Engineer: The target is a DUF1828 domain-containing protein from Weeksellaceae.

Target sequence: MKNILKPFTSIGEFRLNSLISDYSNIFNLIEDEYDNITNWTTYYVEGQDIILFVENKFIVSIKCKELCIYNNINLIKSSTDIFKTMNLNVQFDEEVYIDDFEIQKVYNVDSLGLQCWTNVNNIIVSIII

Starting minibinder: QKKKKYNKKERQEYLKGLREDFKKEINKLASEGASEETLDKLREKFADLIQSKFYMFKQLPKQ

Modelled complex:
Amino acid sequence: MKNILKPFTSIGEFRLNSLISDYSNIFNLIEDEYDNITNWTTYYVEGQDIILFVENKFIVSIKCKELCIYNNINLIKSSTDIFKTMNLNVQFDEEVYIDDFEIQKVYNVDSLGLQCWTNVNNIIVSIII
Amino acid sequence: QKKKKYNKKERQEYLKGLREDFKKEINKLASEGASEETLDKLREKFADLIQSKFYMFKQLPKQ
């Protein structure tokens, strides 16, 4: 399974703004609890590095943590400097405590419609569209 | 549906509460004899949940 990023559109086989039911016959989807604050439901794709966020039965966001290919480069474990070599703007958002021992940094790359999370050394650990 | 607006302070307080709940769950399972492998997998899941909840909050209307 290749997690190819198509900005604003898809990661791998999972498309933004498509019905979650389009995938339930193909993939084993594991539903997490409904979030009353956001009204999003989270689905994990069993055996794959994909998390789907669903609002009103439509996929509204897609997250990956191990493989996210753009321009033949896996963005995961790359430095945020990779975006600068592509002449893309990267905006720092916020530092976020993951637990007592770990802080991660949040960056937005608006031209690709993505948010990336990094360790303190700006190495990307996850991508969300 | 009409979504509740959350400011940055409310988001940070919510995430802090989640981190405290996760810490309690980890400590409870450790006291019950859970392996370090099991605890590490759970810590990874909790990290993933923090990232996901932060992202979800950023999609809500701001005050």

Analyst: Every structure and every effect on binding here is a computed prediction, not a measurement.

Engineer: Binder Arg19 hydrogen-bonds to the backbone of target Tyr97 and rests against Tyr97 and Ile98, while binder Ala47 grazes Ile98. Suppose someone swaps in R19F and A47G. Is that an upgrade for binding?

Analyst: No, a large predicted downgrade, so the starting design remains the baseline. The variant cannot be placed on the target with confidence. Losing arginine's hydrogen bond could hurt, as could a flexible glycine in helix 2, but the effects can't be separated.

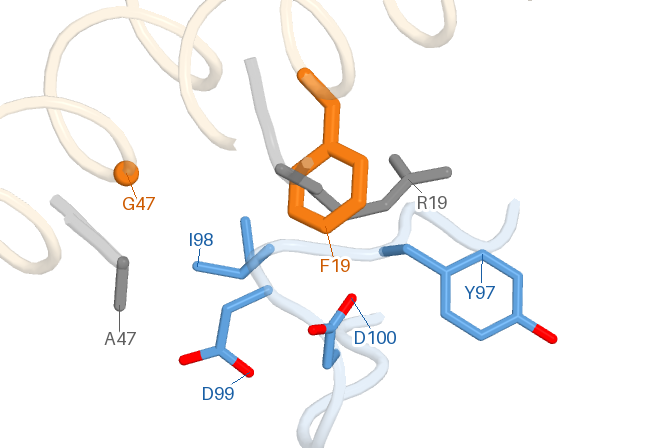
R19F and A47G near target Tyr97, Ile98, Asp99 and Asp100, with old side chains gray, new ones orange and target residues blue. Each close-up shows one of several predicted models, with close polar atoms joined by dashes; some don't hold up in repeat predictions, and the text doesn't count them.

Engineer: Arg43 and Lys45, in the binder's helix 2, have no lasting contact with the target. Do R43K and K45N together make it bind better?

Analyst: Yes, predicted binding goes up, and both changes enter the baseline. Neither new residue settles against the target, and binder Tyr6 loses its contact with target Ile37, so the contacts don't explain the gain.

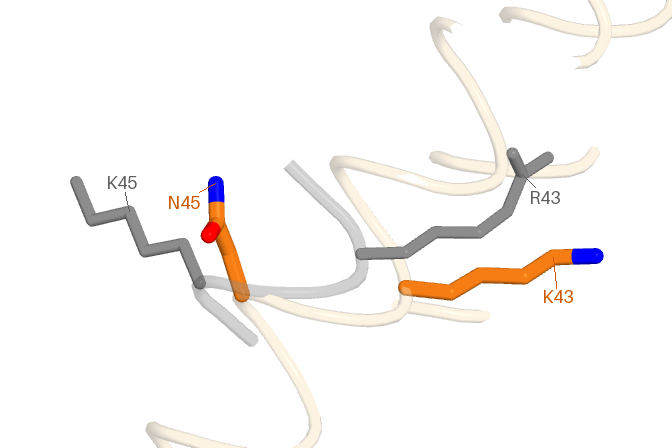
R43K and K45N, with no target residue near enough to show.

Engineer: Binder Phe46 only brushes target Ile98. True or false: F46H makes this a weaker binder.

Analyst: False, it is predicted to become stronger, and His46 joins the baseline. The histidine lies against Ile98 and hydrogen-bonds to its backbone, while binder Phe22 gains contact with target Asp99. A ring with polar nitrogens probably suits this spot because it can pair with a backbone group that phenylalanine cannot.

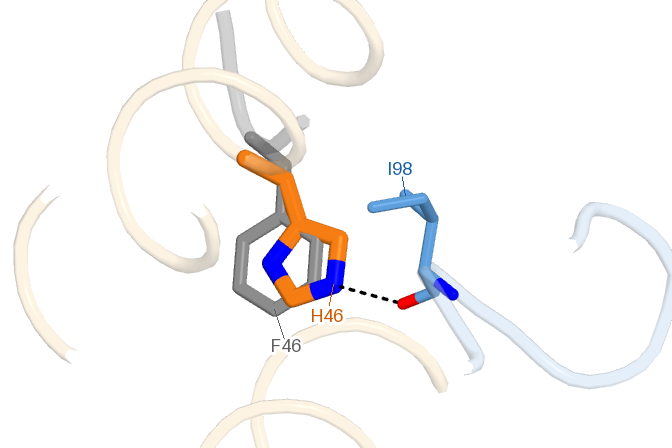
F46H beside target Ile98.

Engineer: Binder Gln51 hydrogen-bonds to target Lys63, Gln104 and Ser126, and leans on Lys63 and Trp117. Would you expect Q51R to loosen the binder's hold?

Analyst: No, the modelled hold is about unchanged, and the baseline keeps Gln51. Arginine still bonds to Gln104 and touches Trp117 and Ser126, but gives up the other hydrogen bonds and brings positive charge near target Lys65. New salt bridges, from binder Glu44 to Lys65 and binder Lys58 to target Glu94, may compensate.

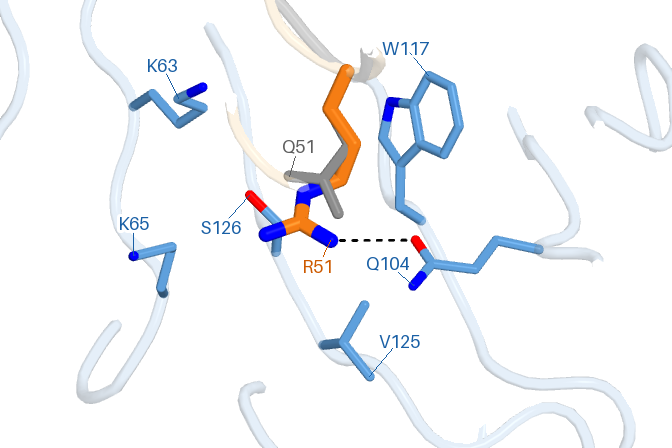
Q51R among target Lys63, Lys65, Gln104, Trp117 and Ser126.

Engineer: Binder Ala47 skims target Ile98 and Gln104, and binder Phe57 sits against target Ile37. Suppose A47V and F57K go in. Is that an upgrade?

Analyst: No, a predicted downgrade, so neither is kept. Val47 makes only glancing contacts. Lys57 trades Ile37 for a salt bridge to target Asp35, and binder Tyr6 returns to Ile37. The charge pair may not repay the lost hydrophobic contact, though valine's poor fit in helices could also matter.

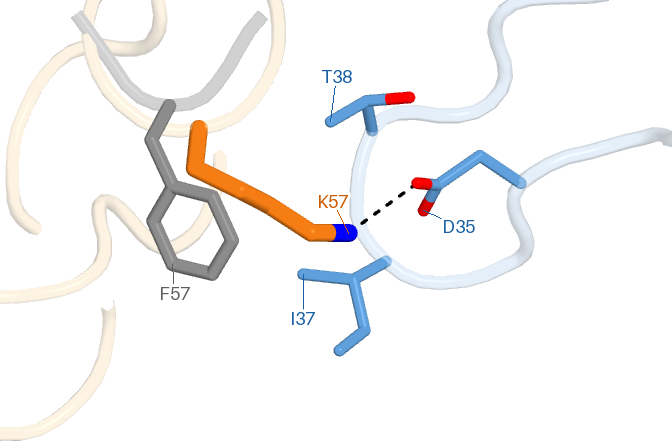
F57K near target Asp35, Ile37 and Thr38.

Engineer: In the binder's helix 1, Arg11 forms a salt bridge with target Glu94, and Phe22 lies against target Asp99. Do R11S and F22A improve binding?

Analyst: No, the variant is predicted to bind far worse, and the baseline stands. Neither short side chain keeps hold of the target. Binder Lys58 picks up Glu94 and binder Tyr55 gains a hydrogen bond to target Ser61, but these apparently cannot replace what helix 1 loses. Either change could be responsible.

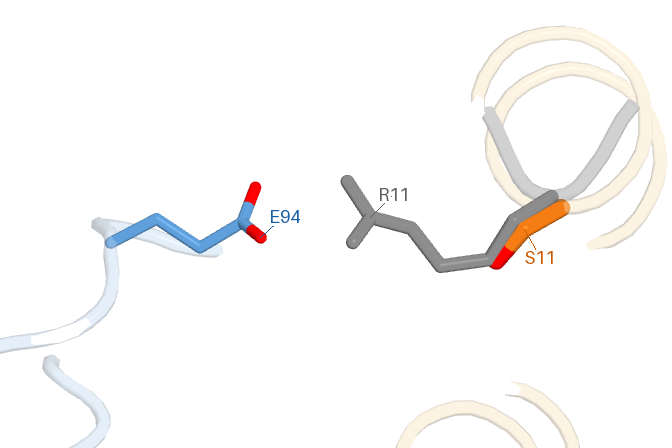
R11S beside target Glu94.

Engineer: Binder Tyr55 nestles among target Trp40, Ser61, Gln115 and Ile128. True or false: Y55M weakens binding.

Analyst: True, computed binding is weaker, so Tyr55 stays. Methionine reaches the same residues plus target Phe53. The likely difference is shape, since a flexible chain may fill this site less snugly than a broad, rigid ring.

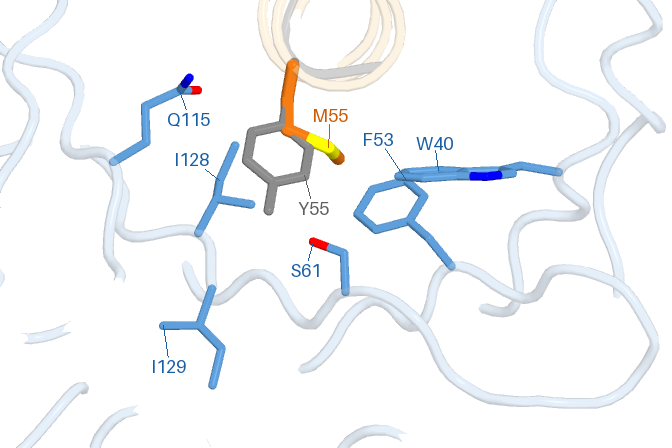
Y55M among target Trp40, Phe53, Ser61, Gln115 and Ile128.

Engineer: Binder Lys58 makes a salt bridge with target Asp93. Would you expect K58R to loosen the hold?

Analyst: No, the predicted hold is much the same, and Lys58 remains. Arginine bridges to both Asp93 and the neighboring Glu94. Lysine perhaps already supplies the positive charge this acidic patch can use.

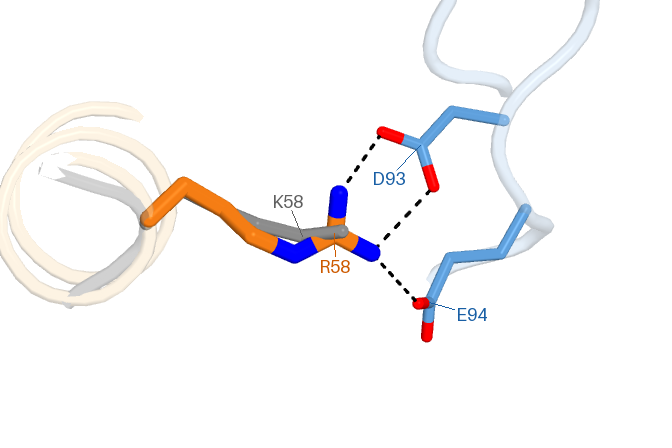
K58R beside target Asp93 and Glu94.

Engineer: Binder Lys8, in helix 1, only just reaches target Glu94. Suppose someone makes K8R. Would that be an upgrade?

Analyst: No, more of a wash in the predictions, so it isn't adopted. Binder Arg8 and Lys58 both form salt bridges with Glu94. That glutamate already has binder Arg11 as a partner in the baseline, so further ones may add little.

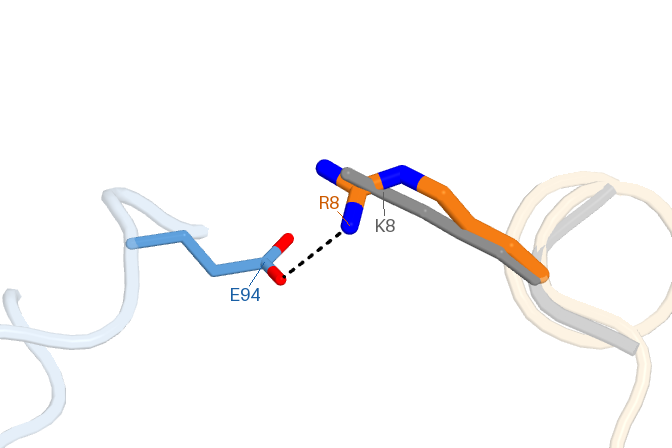
K8R beside target Glu94.

Engineer: Back to binder Phe22, which rests on target Asp99. Does F22L alone make the binder bind better?

Analyst: No, it is predicted to bind worse, and the baseline keeps Phe22. Leucine hardly reaches Asp99. Being hydrophobic seems insufficient here without the ring's reach and flat face, which would also fit the variant containing F22A.

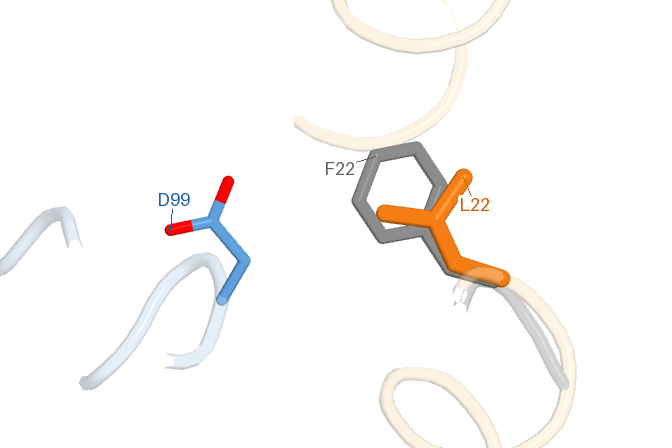
F22L beside target Asp99.

Engineer: Binder Arg19 bonds to the target's Tyr97 backbone and lies along Tyr97 and Ile98, with binder Phe22 on Asp99 nearby. True or false: R19K with F22D makes a weaker binder.

Analyst: True, far weaker as modelled, so both are dropped. Lys19 keeps the hydrogen bond but not the packing, and Asp22 loses touch with Asp99, which may repel it. Binder Tyr14 gains a hydrogen bond to target Asp35, while binder Phe54 and Met56 lose target Gln115 and Asp35, respectively. Removing the ring probably contributes, but its share is unknown.

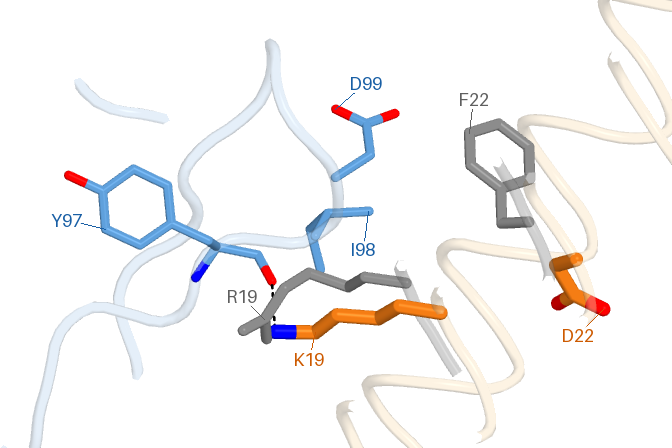
R19K and F22D near target Tyr97, Ile98 and Asp99.

Engineer: Lys3, in a binder loop, forms a salt bridge with target Glu55, and binder Tyr55 contacts target Trp40, Ser61, Gln115 and Ile128. Would you expect K3Y with Y55L to loosen the hold?

Analyst: Yes, the predicted hold loosens greatly, and neither carries forward. Tyr3 loses the bridge and merely grazes target Ile37, while Leu55 retains only Trp40 and Ile128. Binder Asp48 and Ser52 lose hydrogen bonds to target Lys63, and binder Gln59 leaves Trp40, although binder Glu44 pairs with target Lys65. Helix 2 may seat poorly without Tyr55, but K3Y could contribute too.

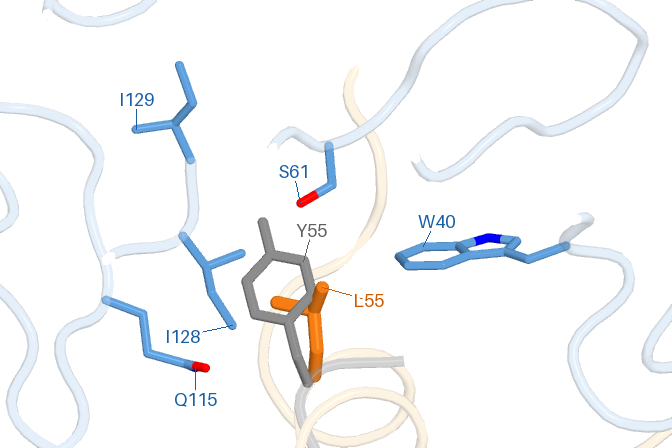
Y55L among target Trp40, Ser61, Gln115 and Ile128.

Engineer: Binder Gln1 lightly touches target Tyr34 and Asn39, and binder Arg19 holds target Tyr97 and Ile98. Suppose someone swaps in Q1I and R19Y. Is that an upgrade?

Analyst: No, a computed downgrade that leaves the baseline as it is. Ile1 finds no stable partner. Tyr19 lies against target Tyr97 and Asp99 and hydrogen-bonds to Asp100, but the backbone bond disappears, as does binder Lys23's salt bridge to Asp100. Arginine may suit this position by combining backbone bonding with packing, though none of its replacements comes alone.

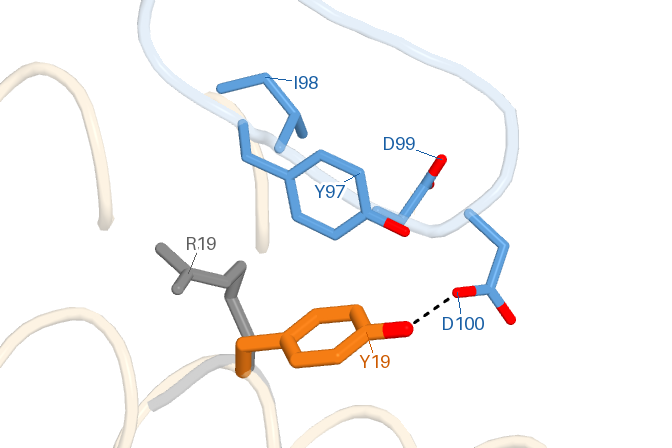
R19Y near target Tyr97, Ile98, Asp99 and Asp100.

Engineer: Binder Leu49, in helix 2, makes no consistent contact with the target. Does L49I improve binding?

Analyst: No, predicted binding stays about the same, and Leu49 is retained. Isoleucine doesn't engage the target either, so the interface probably feels little of this conservative change.

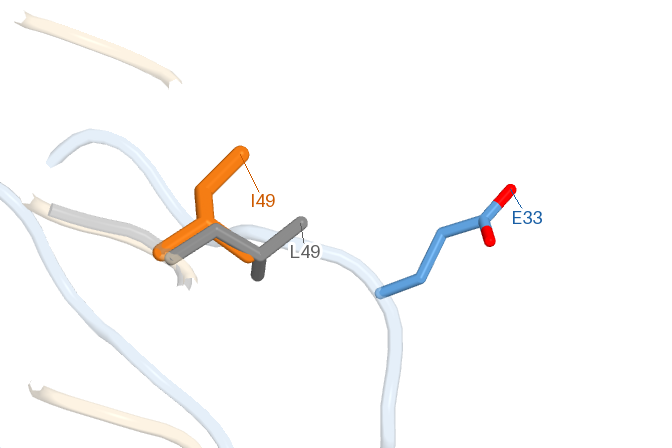
L49I with target Glu33.

Engineer: Binder Lys41 also lacks a regular partner on the target. True or false: K41E makes the binder weaker.

Analyst: False, its computed binding barely shifts, and Lys41 stays. Glutamate finds no partner either, and the position is probably too far from the target for the charge reversal to matter.

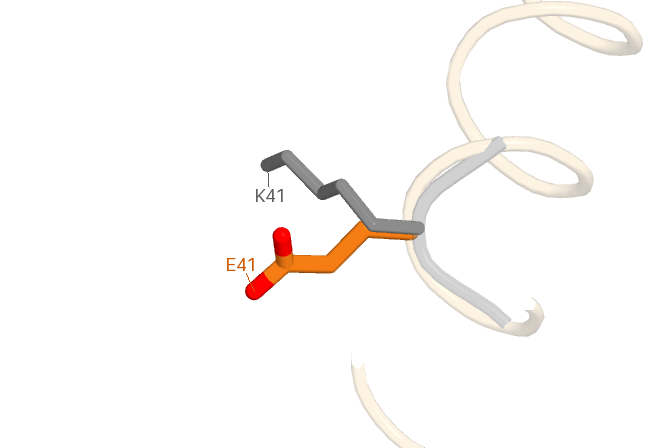
K41E, with no target residue near enough to show.

Engineer: Binder Ser52 touches target Phe53 and hydrogen-bonds to target Lys63. Would you expect S52E to loosen the hold?

Analyst: No, the modelled hold is essentially unchanged, so Ser52 remains. Glutamate lies against both residues and forms a salt bridge with Lys63, while binder Gln51 stops packing against that lysine. The gain and loss may cancel.

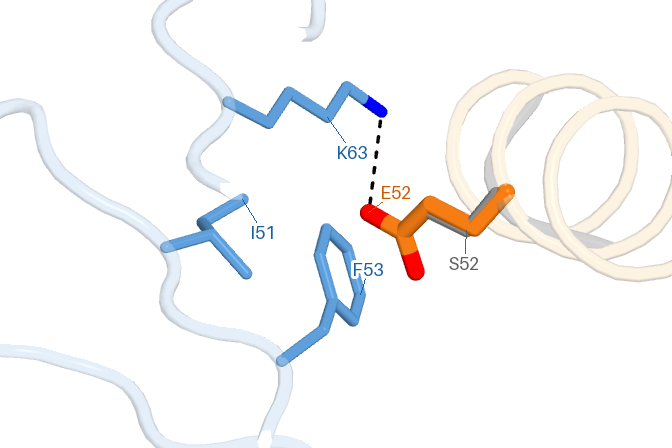
S52E near target Ile51, Phe53 and Lys63.

Engineer: Which design comes out best overall?

Analyst: The one carrying R43K, K45N and F46H. It is predicted to bind far better than the start, with a confidently modelled interface.

Final sequence: QKKKKYNKKERQEYLKGLREDFKKEINKLASEGASEETLDKLKENHADLIQSKFYMFKQLPKQ

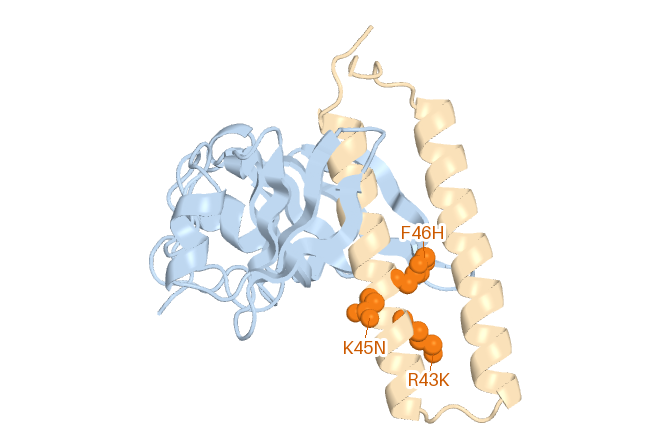
The final complex, with the target pale blue, the binder pale orange and side chains that differ from the start as orange spheres.

Engineer: What does this target want from a binder?

Analyst: The predictions favor large hydrophobic side chains along the binder's helix 2: Phe54 against target Val96, Val106 and Trp117, an aromatic Tyr55 against Trp40 and Ile128, Met56 against Trp40 and Phe53, and probably Phe57 against Ile37. Beside them, the binder's polar Asp48, Gln51 and Ser52 engage target Lys63.

They also favor a close fit along the target from Tyr97 to Asp100. The binder supplies it with backbone hydrogen bonds from His46 and Arg19, the ring of Phe22 and the charge of Lys23. Single changes support His46, Phe22 and Tyr55 most directly, while Lys43 and Asn45 help as a pair for reasons unclear.

The predictions argue against exchanging the rings at binder positions 22 and 55 for aliphatic side chains and, less certainly, against replacing Arg19. The best design keeps positive residues facing target Asp93 and Glu94, but extra salt bridges there or at target Lys63 bring no predicted gain.